# Fitting a minibinder to a DjlA N-terminal domain

This site asks a binder to cover greasy side chains while accommodating the charged and polar groups beside them. Burying hydrocarbon is generally favorable, but a polar group that loses its water needs a new partner. The target is a co-chaperone DjlA N-terminal domain-containing protein from Rhodospirillaceae, and the binder is a helical minibinder of 94 residues.

Target sequence: MFDKLRSLLSTDEAGQRATTPQTLQRALAFLLVETGYADGVFDADERARARSLLAGRFGLDDAVAEALIDEGVAMHQEAVDWYGSSRALKDGFDYDERIEVIEMLWEVAYVDGVLDHLEANLMRRVAGLLYVDDVDSGAARKRVLAKLGRE

Starting binder: SEEERERRIQAEIRAGIKAHYEFIEREIDKMAALLKIGTPASYQAVIDILRFLISQTEKWAAIAKKHNLWYLNGENMHVAHELKELVRMVKAKL

Structure prediction before any mutation:
């Protein structure tokens, strides 16, 4: 929507936001961590699930995935907002890939088996930030619940 | 029924947000022309337009959230964030 204005305001003709695999890895790690913190505590089970999902999605060694989760925790502690990470994922992933991200976030949210109303509202908000419509986000949630035997 | 009333309200919100985006597109053309002029007064005019658009966009985000239109809430939140970034960029030219 605003690329025309950004172009006119840039003093660096080559200055443009680069989407790299590392940018996507950091953005996803942050959203997984933030999902785990939704009830105020990012516990060991949520951390382990987030790490496994991150490593599986990007084919990462466990040590690399752990370092990315540590970065996400540091970003949470510094109160980094969600818009930068959600924008990076929106720009770097296609629609189906963003649905996969939503499924990963639901897996973290459901790791301890019960989702409260605050977590459910957060997940709907995040799906909106990733430009995934409400019908597809709801279907993603149901797929995760079926996978976990929790429907 | 209450369900039919909510669907009608949601349809009105979708139409309002569509009109809001069309208005933003027209304002982008005006702002681009002002930026090409490049005077302190023209930059301030762009900032004033951007601040108005931010206010309207945040209102639409809140309305969408209130009526469970989460896609539109997220979309308007991103638009508002981009507008705020543009304010910072224009202010840096002053």

All structures here are predicted, and every binding outcome is computed from them rather than measured.

At the start, binder helix 1 and the later part of helix 3 cover the target's M1, F2, L5, L8 and L9. The earlier part of helix 3 meets a more polar patch around the target's Y83, R125, L129 and Y131. Each trial applies one or more swaps to the template, meaning the best design so far, and is judged against it.

## 1. E75R+A80L

The E75R+A80L variant is predicted to bind the target better. Binder E75, on helix 3, rests against the target's Y131, and the longer arginine reaches target G128 as well. Binder position 80 makes no lasting target contact as either residue. The added reach may help, though this trial alone cannot separate the swaps. Both enter the template.

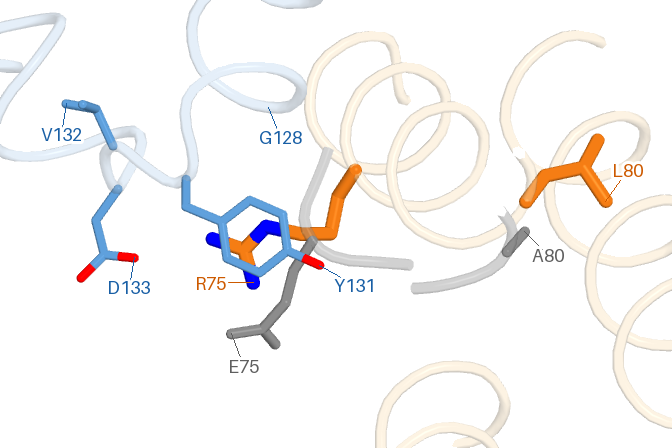
E75R+A80L near target G128, Y131, V132 and D133, with old side chains in gray, new ones in orange and target residues in blue. Here and below, any dashes link polar atoms that lie close in one sampled model; the discussion ignores those that don't recur across predictions.

## 2. R75E

The R75E variant's affinity is estimated to be lower than the template's. Binder R75 lies against target G128 and Y131, whereas glutamate leaves no reliable bound arrangement to inspect. Since binder L80 is unchanged, the preference for arginine in this background belongs to position 75. The template keeps R75.

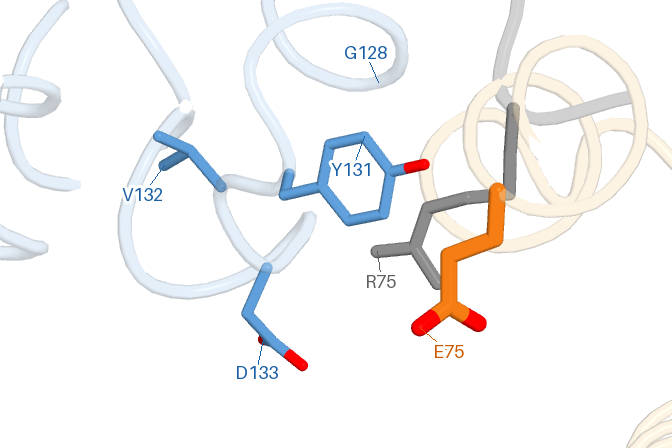
R75E beside target G128, Y131, V132 and D133.

## 3. Y71G+H78R

If the binder undergoes Y71G+H78R, the complex is expected to form far less readily. In the template, binder Y71 touches target A127, G128 and V132 through D134, while binder H78 hydrogen bonds to the backbone of target L129. The variant cannot be placed with confidence. Glycine removes a ring and may loosen helix 3, and arginine brings positive charge near target K90, so either could be responsible. Neither is kept.

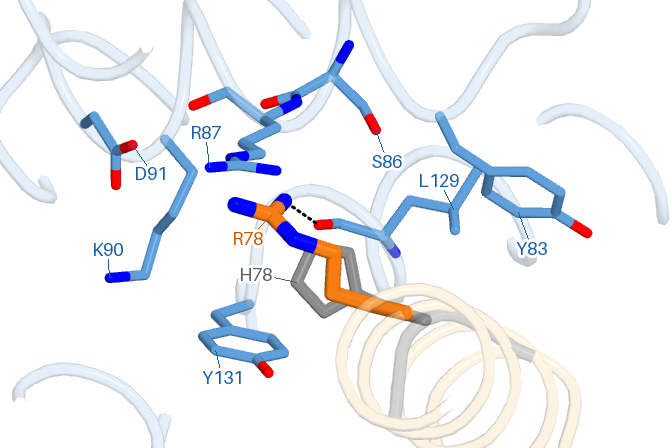
H78R among target Y83, S86, R87, K90, L129 and Y131.

## 4. K65E+E82D

The complex bearing K65E+E82D is modelled as tighter than the template's. On binder helix 2, K65 has no steady partner, but E65 forms a salt bridge with target R125. On helix 3, the shorter D82 retains target F2 and the bridge to R6, adding a bridge to R87 and a hydrogen bond to Y83. Both acids plausibly suit this arginine-rich surface, and they carry forward together.

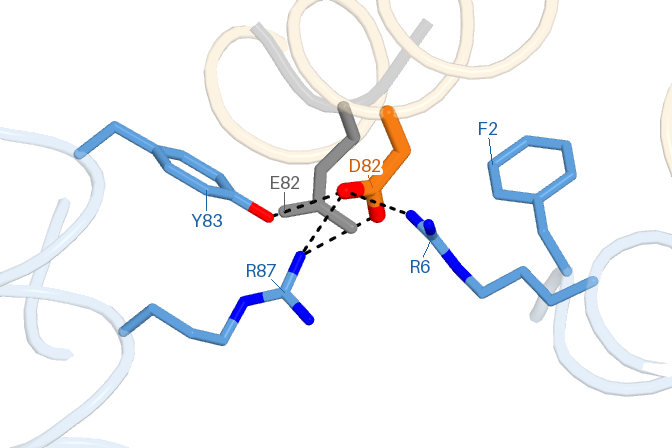
E82D with target F2, R6, Y83 and R87.

## 5. L83M

The L83M variant's interaction is predicted to lose strength. Either side chain at this helix 3 position touches target F2, and binder L35 even gains target L5, so the contacts do not explain the loss. Branched leucine may simply fit with less cost in flexibility than methionine. L83 stays.

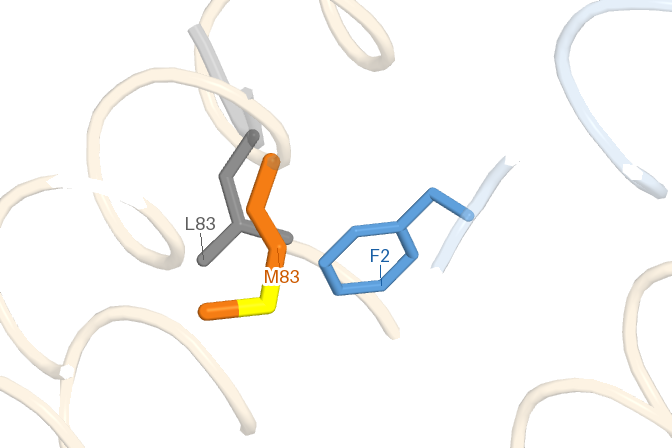
L83M next to target F2.

## 6. E65I+H81Y

The E65I+H81Y variant is predicted to bind far worse. Isoleucine at binder position 65 gives up the salt bridge to target R125. Binder Y81 still leans on target Y83, as histidine does, but that target ring loses its contact with binder H78 and its hydrogen bond to binder D82. Lost charge pairing and a disturbed polar network could both contribute. The template is unchanged.

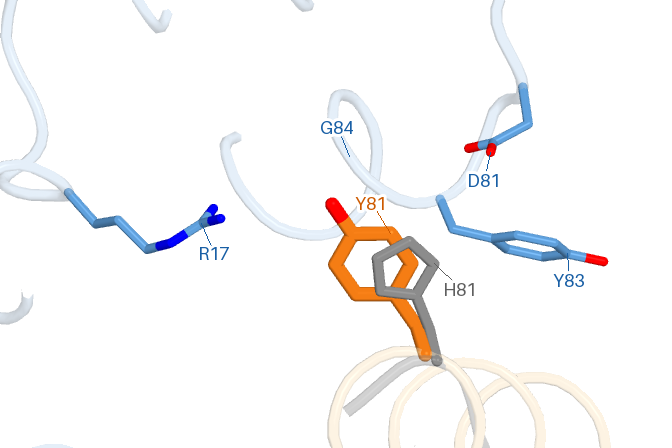
H81Y near target R17, D81, Y83 and G84.

## 7. H78E

The H78E variant's affinity is estimated to be far below the template's. Binder H78 nestles among target Y83, S86, R87, L129 and Y131, hydrogen bonding to S86 and the L129 backbone. Glutamate keeps some contact with L129, bridges to target K90 and hydrogen bonds to Y131, but loses both original hydrogen bonds and much of the packing. A new salt bridge apparently cannot pay for putting a charge in this niche. H78 remains.

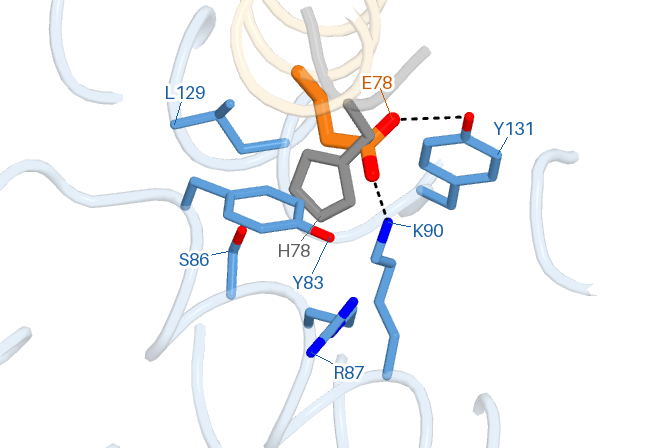
H78E among target Y83, S86, R87, K90, L129 and Y131.

## 8. L86F+M89R

With L86F+M89R, the complex is expected to form about as readily as before. Late in binder helix 3, F86 adds target R6 and L9 to leucine's contacts with F2 and L5, while binder R89 touches L9 as methionine does. Meanwhile, binder E85 loses its bridge to target R6, and binder H78 lets go of target S86. The gains and losses may cancel, and the pair is not adopted.

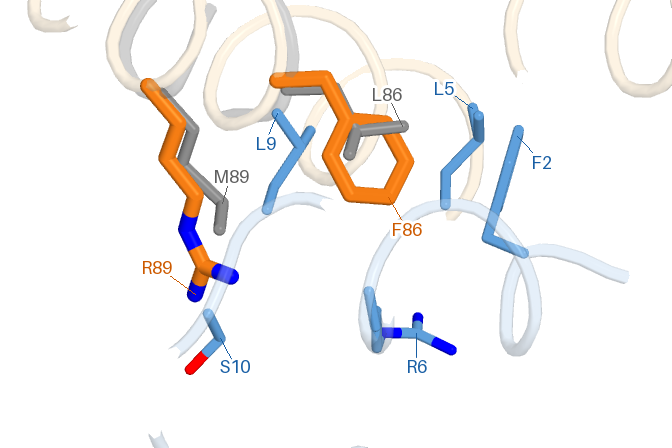
L86F+M89R against target F2, L5, R6 and L9.

## 9. H78Q

The complex bearing H78Q is predicted to be about as tight as the template's. Glutamine preserves the hydrogen bond to target S86 and the packing against Y83, L129 and Y131, while its backbone partner changes from L129 to Y83. Like neutral histidine, and unlike glutamate, it can both donate and accept hydrogen bonds without carrying a charge, which may be what this niche requires. The template retains H78.

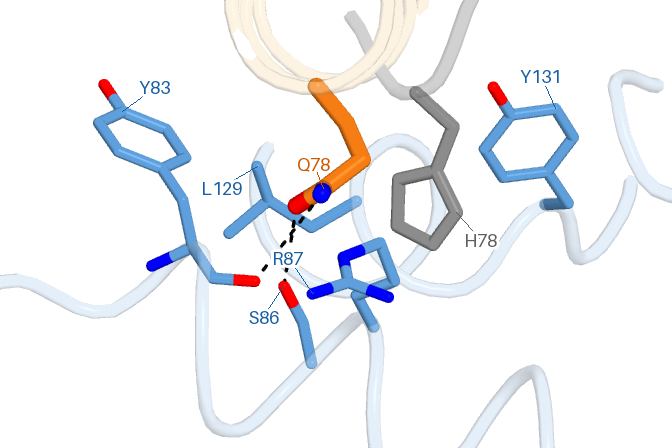
H78Q surrounded by target Y83, S86, R87, L129 and Y131.

## 10. R75E

The R75E variant's interaction is computed to gain strength over the template. Both side chains touch target Y131, so the contact changes lie elsewhere. Binder Y71 gains target V132, binder M77 gains target Y83, and binder H78 trades a hydrogen bond with target S86 for one with R87. Binder D82 loses its bond to target Y83.

The same swap fares worse in trial 2, before K65E+E82D, when R75 also reaches target G128. Its value therefore seems to depend on the surrounding residues. E75 returns to the template.

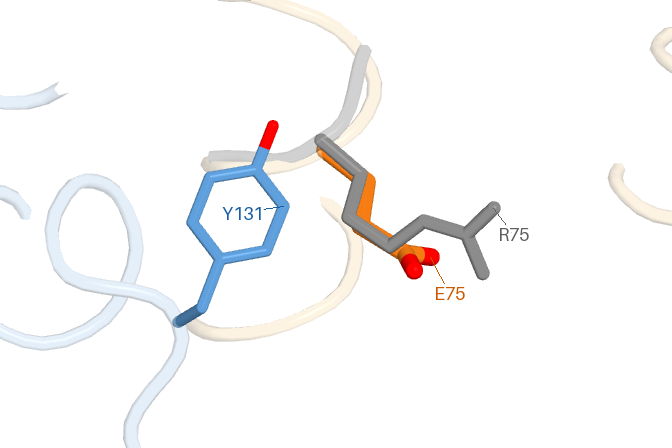
R75E alongside target Y131.

## 11. N68K+M89F

The N68K+M89F variant is expected to bind worse. Binder position 68, in a loop, only grazes target D134 either way. Binder M89 sits against target L9, whereas phenylalanine merely brushes L8 and D12. The whole binder shifts, its I24 and I28 leaving target M1 and its D29 losing a salt bridge to target K4. The rigid ring may fit poorly, although its effect is not isolated. Both swaps are dropped.

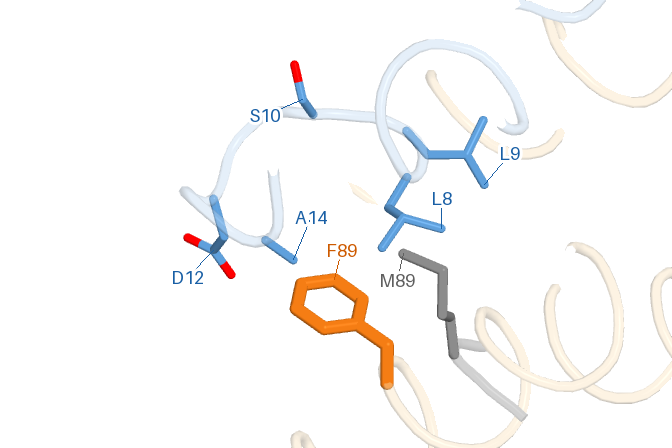
M89F near target L8, L9, S10 and D12.

## 12. I28W+L83W

The estimated affinity of I28W+L83W is far lower than the template's. On binder helix 1, W28 keeps isoleucine's contacts with target M1, F2 and L5 and adds a hydrogen bond to the M1 backbone. Binder W83, however, loses target F2 and scarcely reaches M1, while binder Y21, I24 and A32 each lose a contact. Two bulky rings probably overfill the space around target F2. The template stands.

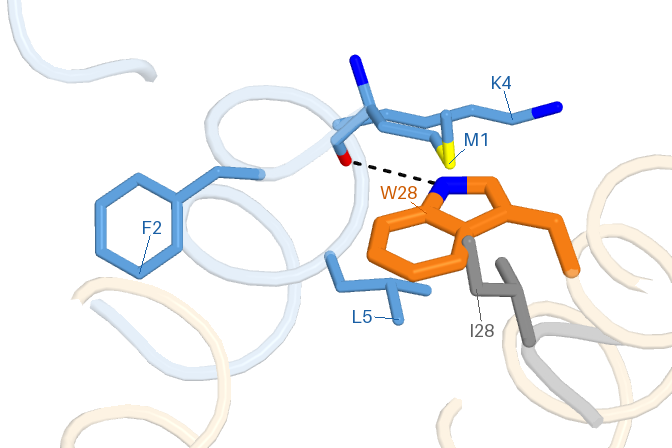
I28W with target M1, F2, K4 and L5.

## 13. E65D+D82A

If the binder takes E65D+D82A, the complex is predicted to form much less readily. Binder D65 still pairs with target R125. Binder A82 still touches target F2 but forfeits the bridges to R6 and R87, and hydrogen bonds from binder H78 to target R87 and from the binder W70 backbone to target D134 also vanish. The missing carboxylate is the likelier cause, though shortening residue 65 may matter too. Neither swap is retained.

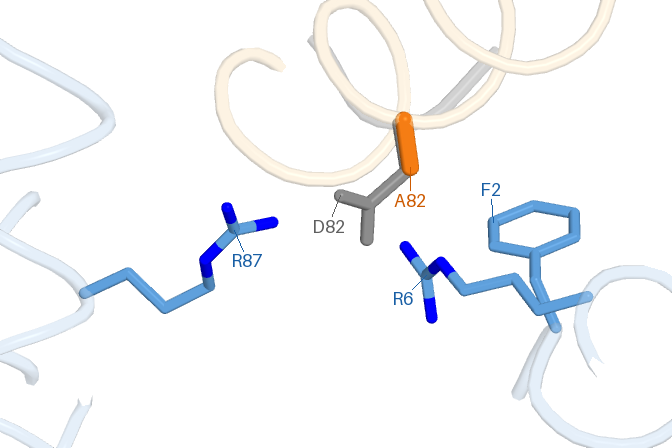
D82A beside target F2, R6 and R87.

## 14. K36L+L80A

The complex bearing K36L+L80A is modelled as tighter than the template's. Binder position 36, on helix 1, touches target L8 before and after, but leucine offers that greasy neighbor an uncharged surface. Binder position 80 again has no steady target contact, while nearby M77 gains target R125 and L129. A better hydrophobic match, a resettling of helix 3, or both could account for the gain. Both swaps join the template.

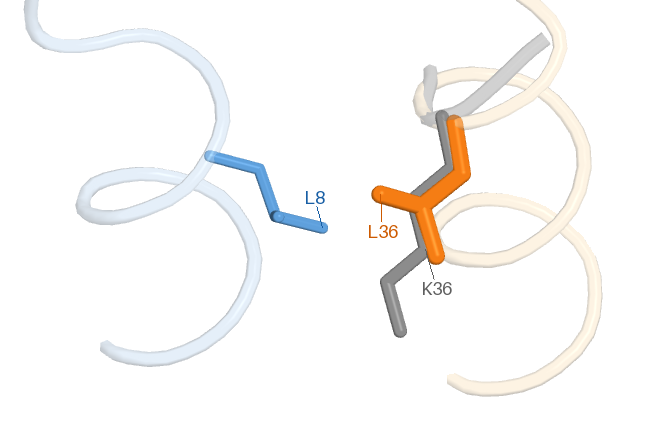
K36L next to target L8.

## 15. M77Y

The M77Y variant's interaction is predicted to lose a great deal of strength. Binder M77, on helix 3, spans target Y83, R125 and L129. Tyrosine adds a hydrogen bond to the Y83 backbone but loses R125, and farther away binder I24 parts from target M1. A flexible chain seems to follow this surface better than a flat ring does. M77 stays.

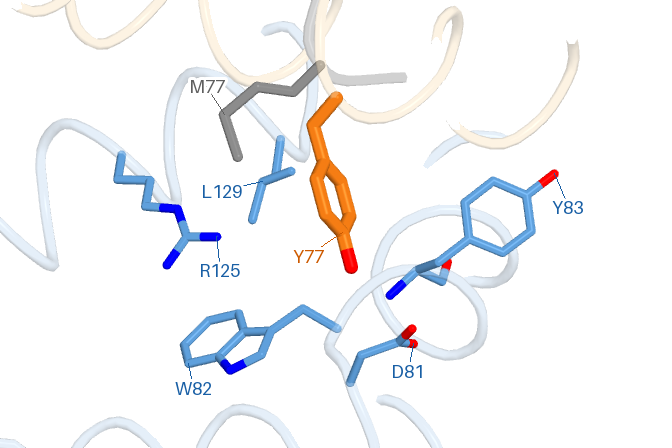
M77Y among target D81, W82, Y83, R125 and L129.

## 16. I24N+L69V

The I24N+L69V variant is expected to bind far worse. Binder I24, on helix 1, covers target M1 and F2, whereas asparagine makes only glancing contact with M1. Binder loop residue 69 hardly meets target D134 in either form. Lost hydrophobic cover is the more natural explanation, though an effect on the loop cannot be excluded. The pair is set aside.

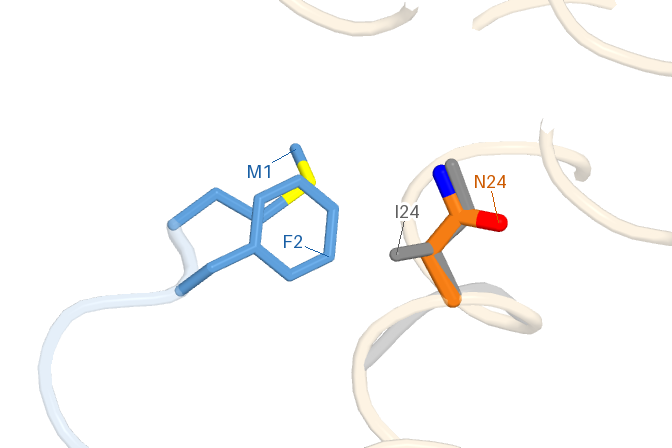
I24N beside target M1 and F2.

## 17. E65N+D82L

The E65N+D82L variant's affinity is estimated to be far lower than the template's. The swaps remove the two binder acids that pair with target R125, R6 and R87, and no trustworthy bound structure emerges. Lost charge pairing is a reasonable inference, consistent with trials 6 and 13. The template keeps both acids.

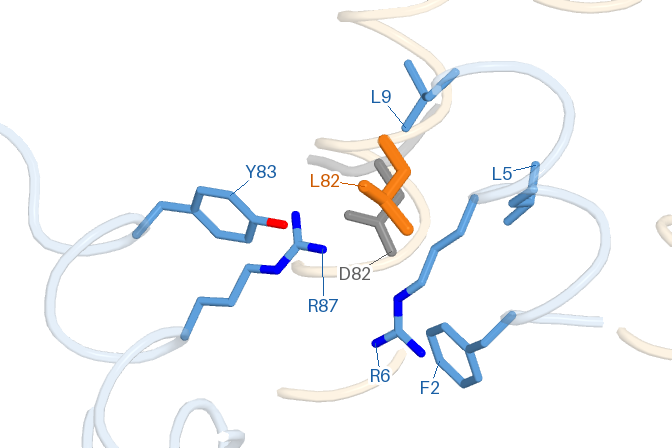
D82L with target F2, L5, R6, L9, Y83 and R87.

## The best design and what the target wants

The best design overall is the template from trial 14: SEEERERRIQAEIRAGIKAHYEFIEREIDKMAALLLIGTPASYQAVIDILRFLISQTEKWAAIAEKHNLWYLNGENMHVAHDLKELVRMVKAKL

It differs from the start by K36L+K65E+E82D, since positions 75 and 80 end where they begin. It is predicted to bind far better than the start, with a confidently modelled interface.

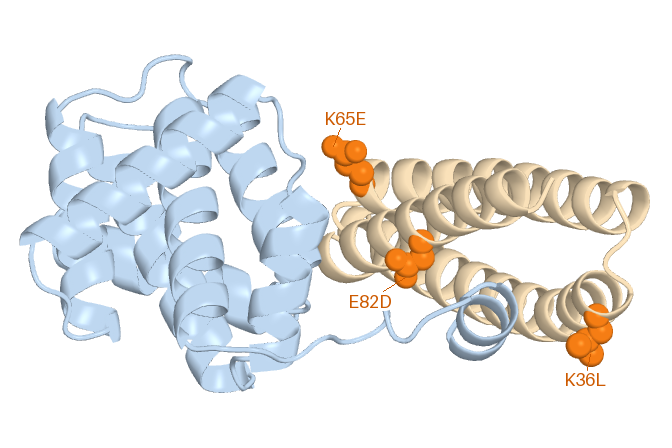
The final complex, with the target in pale blue, the binder in pale orange and side chains that differ from the start as orange spheres.

Over the target's M1, F2, L5, L8 and L9, the predictions favor medium-sized hydrophobic side chains, as in binder I24, I28, L36, L83, L86 and M89. Even methionine at binder position 83 falls short of leucine. Variants with a polar residue at 24, tryptophans at 28 and 83, or phenylalanine at 89 also fare worse, although that evidence comes from paired swaps.

Opposite the target's arginines, the predictions favor acids, with binder E65 facing R125 and binder D82 between R6 and R87. Near target Y83 and L129, they favor flexible methionine at binder position 77 and a neutral hydrogen bonding residue, histidine or glutamine, at 78. The preferred charge at binder position 75 depends on its background. The changes to avoid, on these predictions, are stripping the acids from 65 and 82, placing a charge at 78, putting tyrosine at 77 and crowding the target's F2.